Scientist: The target is an anti-sigma factor antagonist from Bacillota: MSFQIEKFIEDKKVRIVPVGDLDIVNSKGFKDEVLKLMDENQEILIDGEKLDYMDSTGLGVLISLYKKAKSTNSKLRLTKLKPNIYKLLDITGLNNVFEII

The starting minibinder is: MNREIREAIIEAFELQDELVDEVLDRAEKIGDEKLYREVIPAIVELNKYFLARILRRLKEEEKDEQ

A model of the two together, with the target as the first chain:
Amino acid sequence: MSFQIEKFIEDKKVRIVPVGDLDIVNSKGFKDEVLKLMDENQEILIDGEKLDYMDSTGLGVLISLYKKAKSTNSKLRLTKLKPNIYKLLDITGLNNVFEII
Amino acid sequence: MNREIREAIIEAFELQDELVDEVLDRAEKIGDEKLYREVIPAIVELNKYFLARILRRLKEEEKDEQ
């Protein structure tokens, strides 16, 4: 209920800040919003500073966004991931898939 | 990690996301909240099963090479 997406756009670069939990309830909405921004921008930075939790459905969304970015030559980066999010990437073997800065 | 195994994991999550999208679309069109509450956890569990098998095979290959 409290999931939000904050967006900061500058010169075809966008920083997207998911706020709260990324799970089945909001994962598709998040994916659709990021895809729309990818259509209009070349650099996407997903900032995890306010991302408290993510499950495997959210991880699936991130993978779909990764695949989309590669197909459109968009740059997708992640930053400020909390320890629990890093752990999820590590245990699934995906920690080296994403560019994390 | 072996590049082929990493690609298989990526594909498993991409498939999971595609299936979740299809279930959500169907549930929305028919108005059946129970459909997504019952089916999507099953999709996630199936994906976990495939990932566990992939990781188990990797561990077996490492042991055979030692």

Every structure and binding effect here is a computed prediction, untested by experiment.

The first mutant has tyrosine in place of the binder's Met1, which touches the target's Gly93, and asparagine in place of Asp21, which forms a salt bridge with the target's Lys31. What happens?

Colleague: Computed binding goes down, and the mutant has no reliable pose. Asparagine lacks the charge that pairs with lysine, which may contribute. The starting design remains the reference, the best so far.

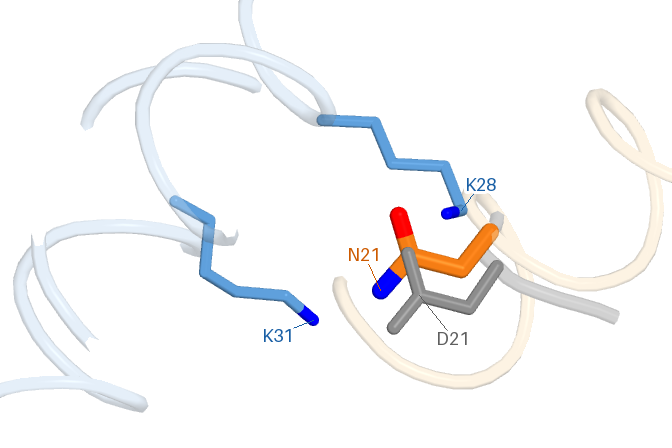
Asparagine in place of Asp21 near the target's Lys28 and Lys31, with the old side chain gray, the new orange and the target blue. Each close-up shows one of several predicted models, with close polar atoms joined by dashes; the description keeps to bonds found in a majority of the models.

Scientist: What about phenylalanine in place of both Arg6 and Ile10? Both touch the target's Val97, and Ile10 also meets its Ile63.

Colleague: Predicted affinity decreases, with the binder's placement uncertain. Two rigid rings may be too bulky for this patch. Neither is kept.

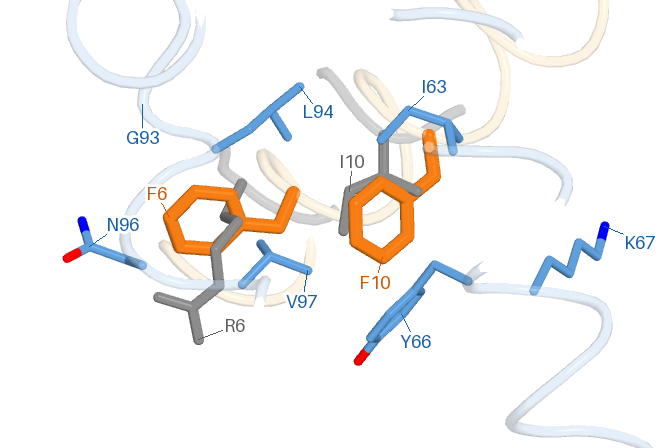
Phenylalanine in place of Arg6 and Ile10, near the target's Ile63, Leu94 and Val97.

Scientist: Take isoleucine in place of Met1, beside the target's Gly93, and phenylalanine in place of Gln16, which hydrogen-bonds to the backbone of the target's Ser56.

Colleague: That mutant is inferior by the score, and its pose is unreliable. Phenylalanine's side chain cannot supply that hydrogen bond, a possible cause, though the substitutions aren't separated. The reference stands.

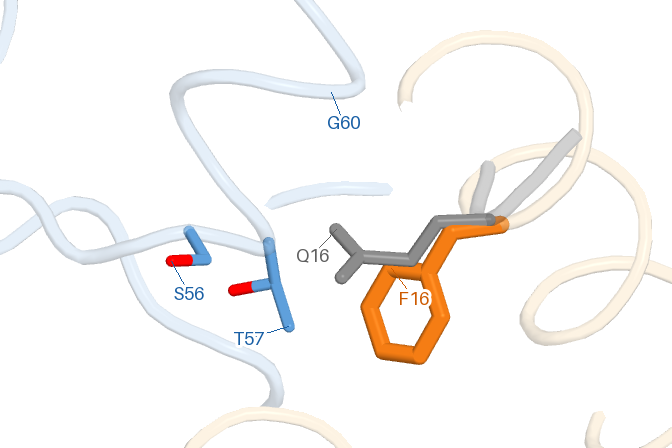
Phenylalanine in place of Gln16, near the target's Ser56, Thr57 and Gly60.

Scientist: And glutamate in place of that same Gln16, with leucine in place of Val44, which grazes the target's Ser56 and Thr57?

Colleague: Predicted binding is weaker, again without a trustworthy pose, so both are dropped. Like phenylalanine, glutamate lacks glutamine's hydrogen-bond donor, which may matter here. Leucine could also crowd the target.

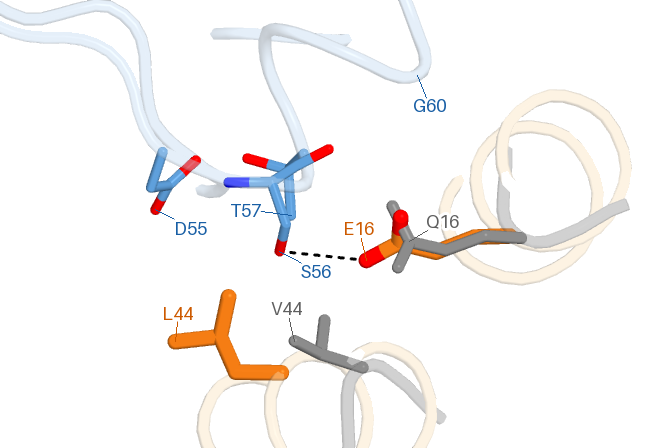
Glutamate in place of Gln16 and leucine in place of Val44, near the target's Asp55, Ser56 and Thr57.

Scientist: How about glycine in place of Val44, by the target's Ser56 and Thr57, and glutamate in place of Lys48, which has no lasting contact?

Colleague: Computed binding goes up, making this the reference. Glu48 hydrogen-bonds to the backbone of the target's Ser56 and rests against its Asp55, despite their like charges. Gly44 brushes the target's Ile24 and Thr57. The binder's Gln16 gains a hydrogen bond to Ser56, and its Asp17 and Val20 now touch the target's Ser64 and Ile24 respectively, while its Phe13 leaves the target's Thr92. Removing valine's bulk may let the helices settle around Ser56, but the substitutions share the credit.

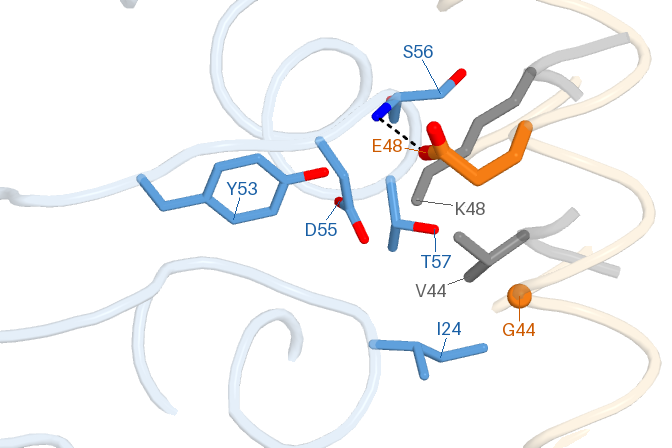
Glycine in place of Val44 and glutamate in place of Lys48 near the target's Asp55, Ser56 and Thr57, with the old binder overlaid on the new pose.

Scientist: Suppose we have valine in place of both Ile9, against the target's Leu94, and Ile43, against its Ile24.

Colleague: Predicted affinity increases, and both carry forward. Each valine keeps the same partner while being one carbon smaller. The contacts offer no explanation for the gain.

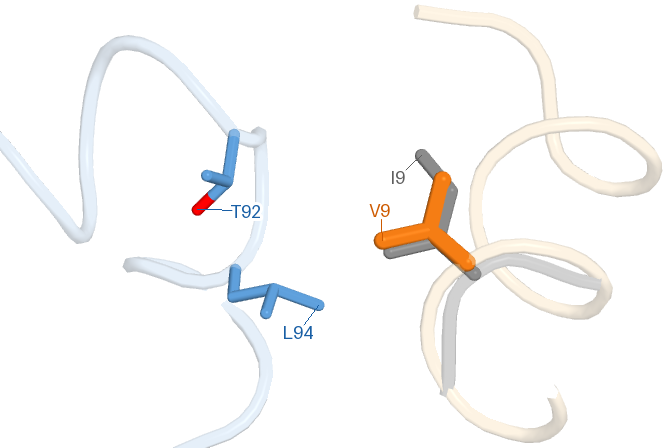
Valine in place of Ile9, near the target's Thr92 and Leu94.

Scientist: What of leucine in place of Arg6, which lies against the target's Val97, and isoleucine in place of Val23, which has no regular partner on the target?

Colleague: This mutant is superior by the score and becomes the reference. Leu6 still meets Val97, and Ile23 stays clear, while the binder's Leu24 loses touch with the target's Lys28. A flexible, nonpolar leucine plausibly suits Val97 better than charged arginine or the earlier bulky ring, though its effect isn't isolated.

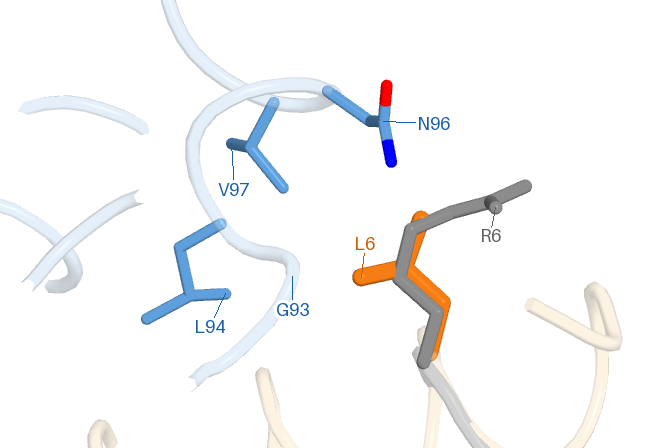
Leucine in place of Arg6, near the target's Leu94 and Val97.

Scientist: Consider valine in place of Ile10, touching the target's Val97, and methionine in place of Ile40, touching its Ile24.

Colleague: Computed binding goes down sharply, and no dependable pose emerges. Two separate hydrophobic contacts are altered at once, perhaps more than this design tolerates, but neither can be singled out. The reference stays.

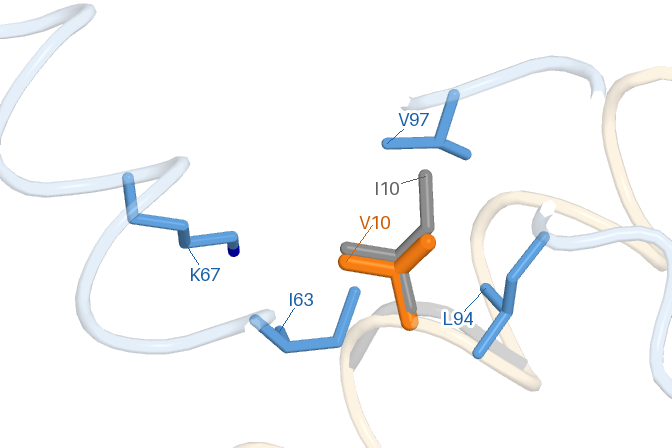
Valine in place of Ile10, near the target's Ile63, Leu94 and Val97.

Scientist: And aspartate in place of Glu11, which has no persistent contact, with isoleucine in place of Leu58, which rests on the target's Thr92?

Colleague: Predicted binding is about the same, so neither is adopted. Asp11 forms a salt bridge with the target's Lys67, and Ile58 still meets Thr92. The bridge may add little because the binder's Glu14 already pairs with that lysine.

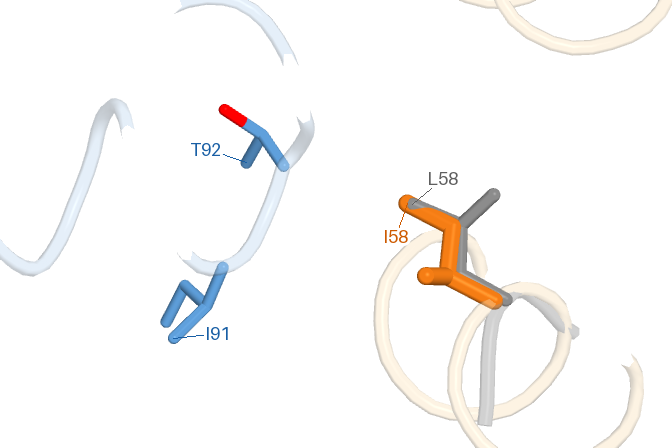
Isoleucine in place of Leu58, near the target's Ile91 and Thr92.

Scientist: Now take leucine in place of Ile40, on the target's Ile24, and arginine in place of Glu48, which sits near the target's Asp55 and bonds to its Ser56 backbone.

Colleague: Predicted affinity decreases greatly, the pose becomes doubtful, and both are discarded. Arginine looks attractive beside aspartate, but like the original lysine it cannot accept a backbone hydrogen bond as glutamate can. That may outweigh charge matching, although Leu40 could also be responsible.

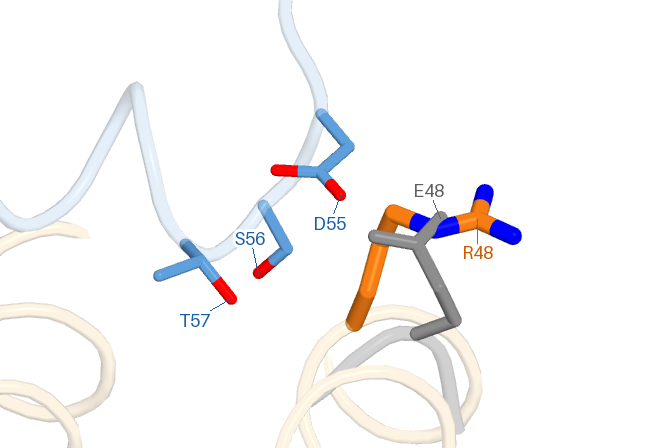
Arginine in place of Glu48 near the target's Asp55, Ser56 and Thr57, with the mutant overlaid on the reference pose.

Scientist: What if isoleucine in place of Leu58, at the target's Thr92, comes with tyrosine in place of Glu61, which has no stable contact?

Colleague: Computed binding holds level, as does the reference. Ile58 keeps Thr92, and Tyr61 finds no partner, so its ring apparently adds nothing to the interface.

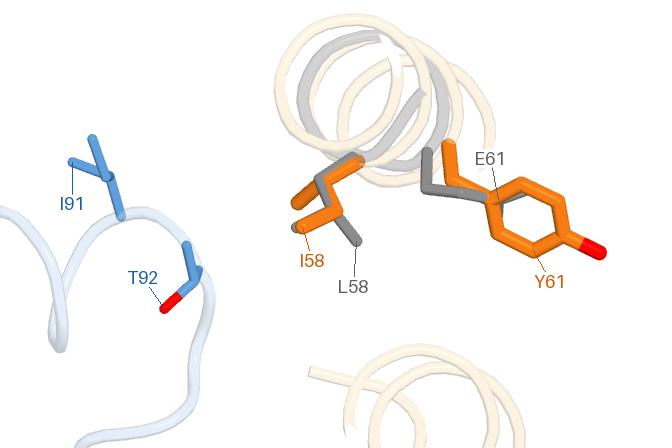
Isoleucine in place of Leu58 and tyrosine in place of Glu61, with the target's Ile91 and Thr92.

Scientist: And that substitution at Leu58, beside the target's Thr92, with glutamate in place of Ala52, which doesn't regularly reach the target?

Colleague: The score puts it roughly even with the reference, which stays. Ile58 again meets Thr92, while Glu52 engages nothing, probably leaving its charge to the solvent.

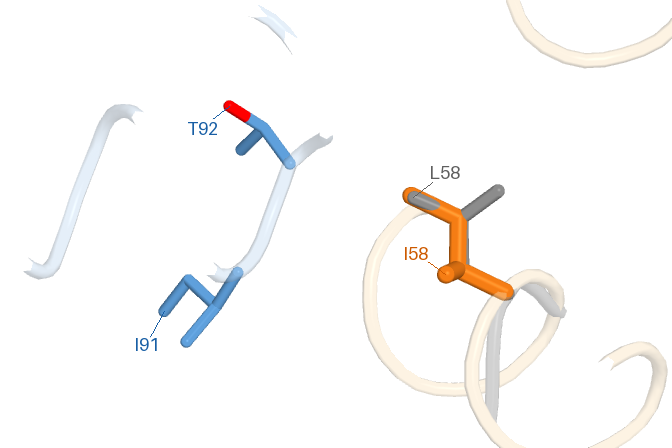
Isoleucine in place of Leu58, beside the target's Ile91 and Thr92.

Scientist: How does valine in place of Ile10, on the target's Val97, fare alongside threonine in place of Val20, on its Ile24?

Colleague: Predicted binding is stronger, giving a new reference. Val10 only skims the target's Ile63, Lys67, Leu94 and Val97, and Thr20 skims Ile24. The binder's Leu6 now reaches Leu94, and its Glu11 forms a salt bridge with Lys67. Meanwhile, its Phe13 loses the target's Gly60, and its Asp21 loses a bridge to the target's Lys28. A smaller residue may let the first helix resettle, but Val10 also appeared in a sharp loss, so its effect seems to depend on its companions.

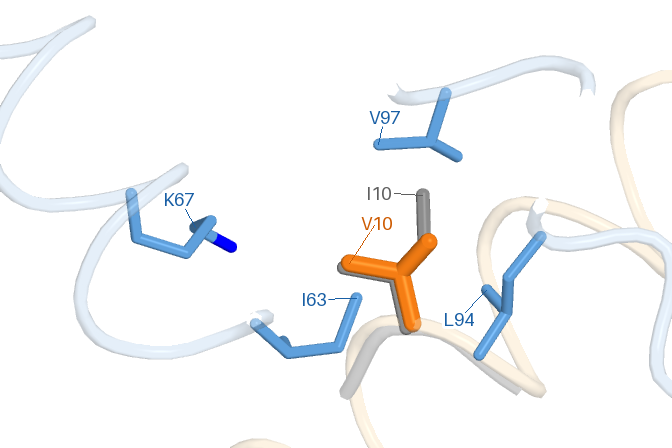
Valine in place of Ile10, among the target's Ile63, Lys67, Leu94 and Val97.

Scientist: What about methionine in place of Ile40, at the target's Ile24, with isoleucine in place of Leu58, at its Thr92?

Colleague: Predicted affinity hardly moves, and neither is kept. Met40 spans the target's Ile24 and Val25, Ile58 retains Thr92, and the binder's Asp21 touches the target's Lys28. Methionine is tolerated here even with Val10, so that pair's earlier loss may depend on the surrounding sequence, which now includes Thr20.

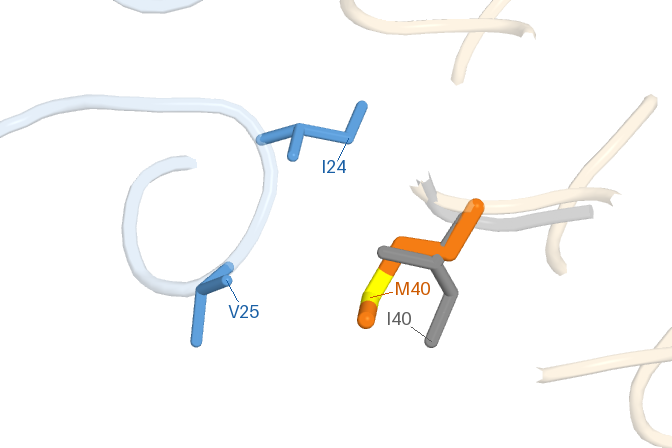
Methionine in place of Ile40, near the target's Ile24 and Val25.

Scientist: Take aspartate in place of Glu11, now paired with the target's Lys67, and glutamate in place of Ala52, still out of contact.

Colleague: Computed binding is essentially unchanged, so the reference remains. Asp11 preserves the salt bridge, suggesting either acid serves, and Glu52 stays unengaged. The binder's Asp21 picks up the target's Lys28, while its Asp17 packs less against the target's Ser64.

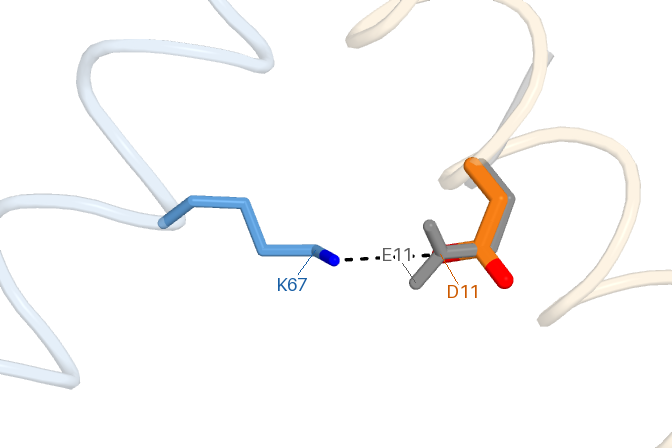
Aspartate in place of Glu11, near the target's Lys67.

Scientist: And glutamate in place of Leu6, with threonine in place of Asp17? Leu6 touches the target's Leu94 and Val97. Asp17 lies against the target's Lys31, Gly60, Val61 and Ser64, with a salt bridge to Lys31 and a hydrogen bond to Ser64.

Colleague: It is inferior by the score, and both are dropped. Glu6 keeps only Val97. Thr17 touches Lys31 and hydrogen-bonds to the Gly60 backbone, but the salt bridge and the Ser64 bond are gone. The binder's Val10 packs more firmly on the target's Ile63, Lys67 and Val97, apparently without compensating. Both the lost polar network and the charge at a nonpolar patch are plausible causes.

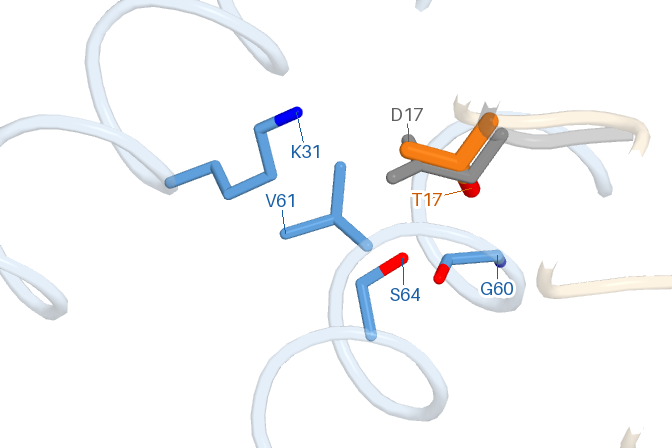
Threonine in place of Asp17, near the target's Lys31, Gly60, Val61 and Ser64.

Scientist: Suppose alanine in place of Lys29, which makes no consistent contact, accompanies methionine in place of Ile40, on the target's Ile24.

Colleague: Predicted binding stays much the same, and the reference holds. Ala29 remains off the interface. Met40 again adds the target's Val25, and the binder's Asp21 meets the target's Lys28, but these extra contacts seem to be worth little.

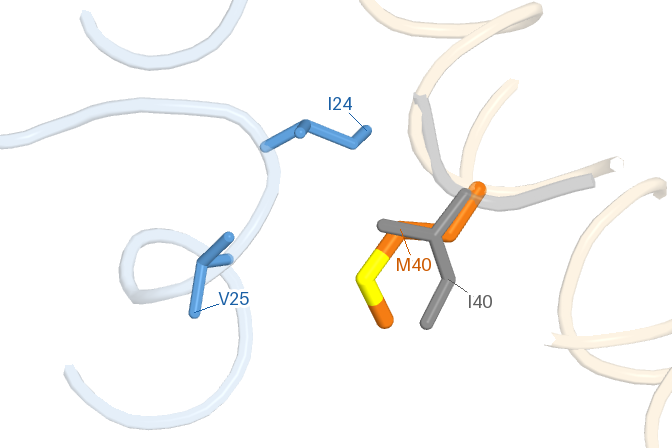
Methionine in place of Ile40, beside the target's Ile24 and Val25.

Scientist: What about isoleucine in place of Leu58, against the target's Thr92, with glutamine in place of Glu65, which has no settled contact?

Colleague: Predicted affinity is about level, so neither carries forward. Ile58 keeps Thr92, and Gln65 stays clear. The binder's Asp21 gains the target's Lys28, while its Leu6 loses the target's Leu94. Across these mutants, leucine and isoleucine look interchangeable at position 58.

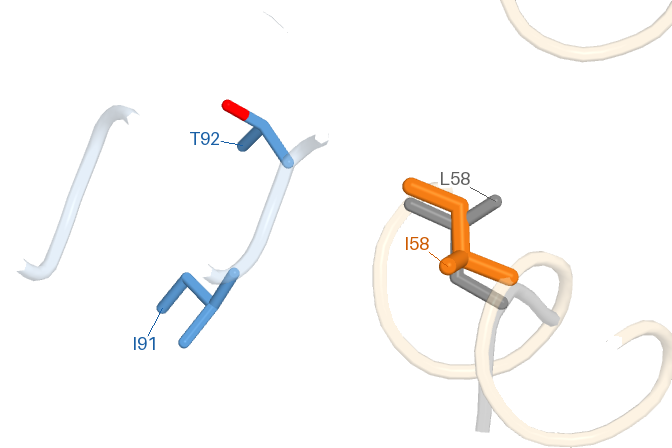
Isoleucine in place of Leu58, by the target's Ile91 and Thr92.

Scientist: Which design is best overall?

Colleague: The one that introduced Val10 and Thr20, also carrying Leu6, Val9, Ile23, Val43, Gly44 and Glu48. Its predicted binding is far stronger than the starting design's, and its interface is modeled with confidence. Its sequence is: MNREILEAVVEAFELQDELTDEILDRAEKIGDEKLYREVIPAVGELNEYFLARILRRLKEEEKDEQ

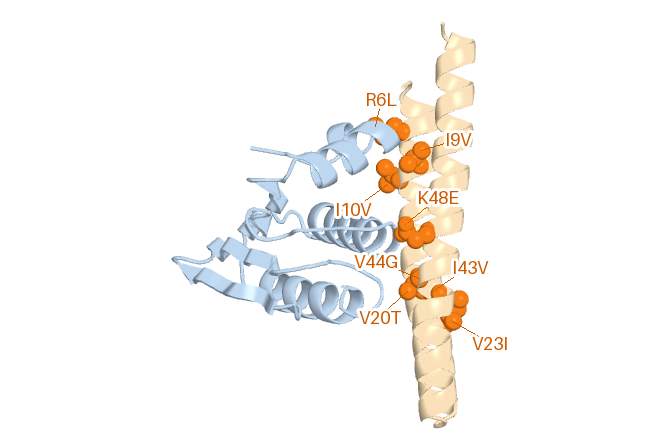
The whole final complex, with the target pale blue, the binder pale orange and side chains that differ from the start as orange spheres.

Scientist: So what does this target want from a binder?

Colleague: The predictions favor nonpolar side chains over the target's Leu59, Ile63, Leu94 and Val97: the binder's Phe13, with modest aliphatic residues at 6, 9 and 10. The binder's Ile40 and Val43 cover the target's Ile24, and its leucines at 51, 55 and 58 cover the target's Leu88, Ile91 and Thr92.

They also favor acids at binder positions 17 and 21 facing the target's Lys31, and at 11 and 14 facing its Lys67. Around the target's Ser56 and Thr57, they favor hydrogen bonds from the binder's Gln16, Asn47 and Glu48, with tiny Gly44 nearby.

Since substitutions come in pairs, individual effects remain inferences. Still, the predictions argue against aromatic rings at binder positions 6 and 10 together, charge at 6, bulk at 44, a positive residue at 48, and giving up the polar bonds at 16, 17 or 21.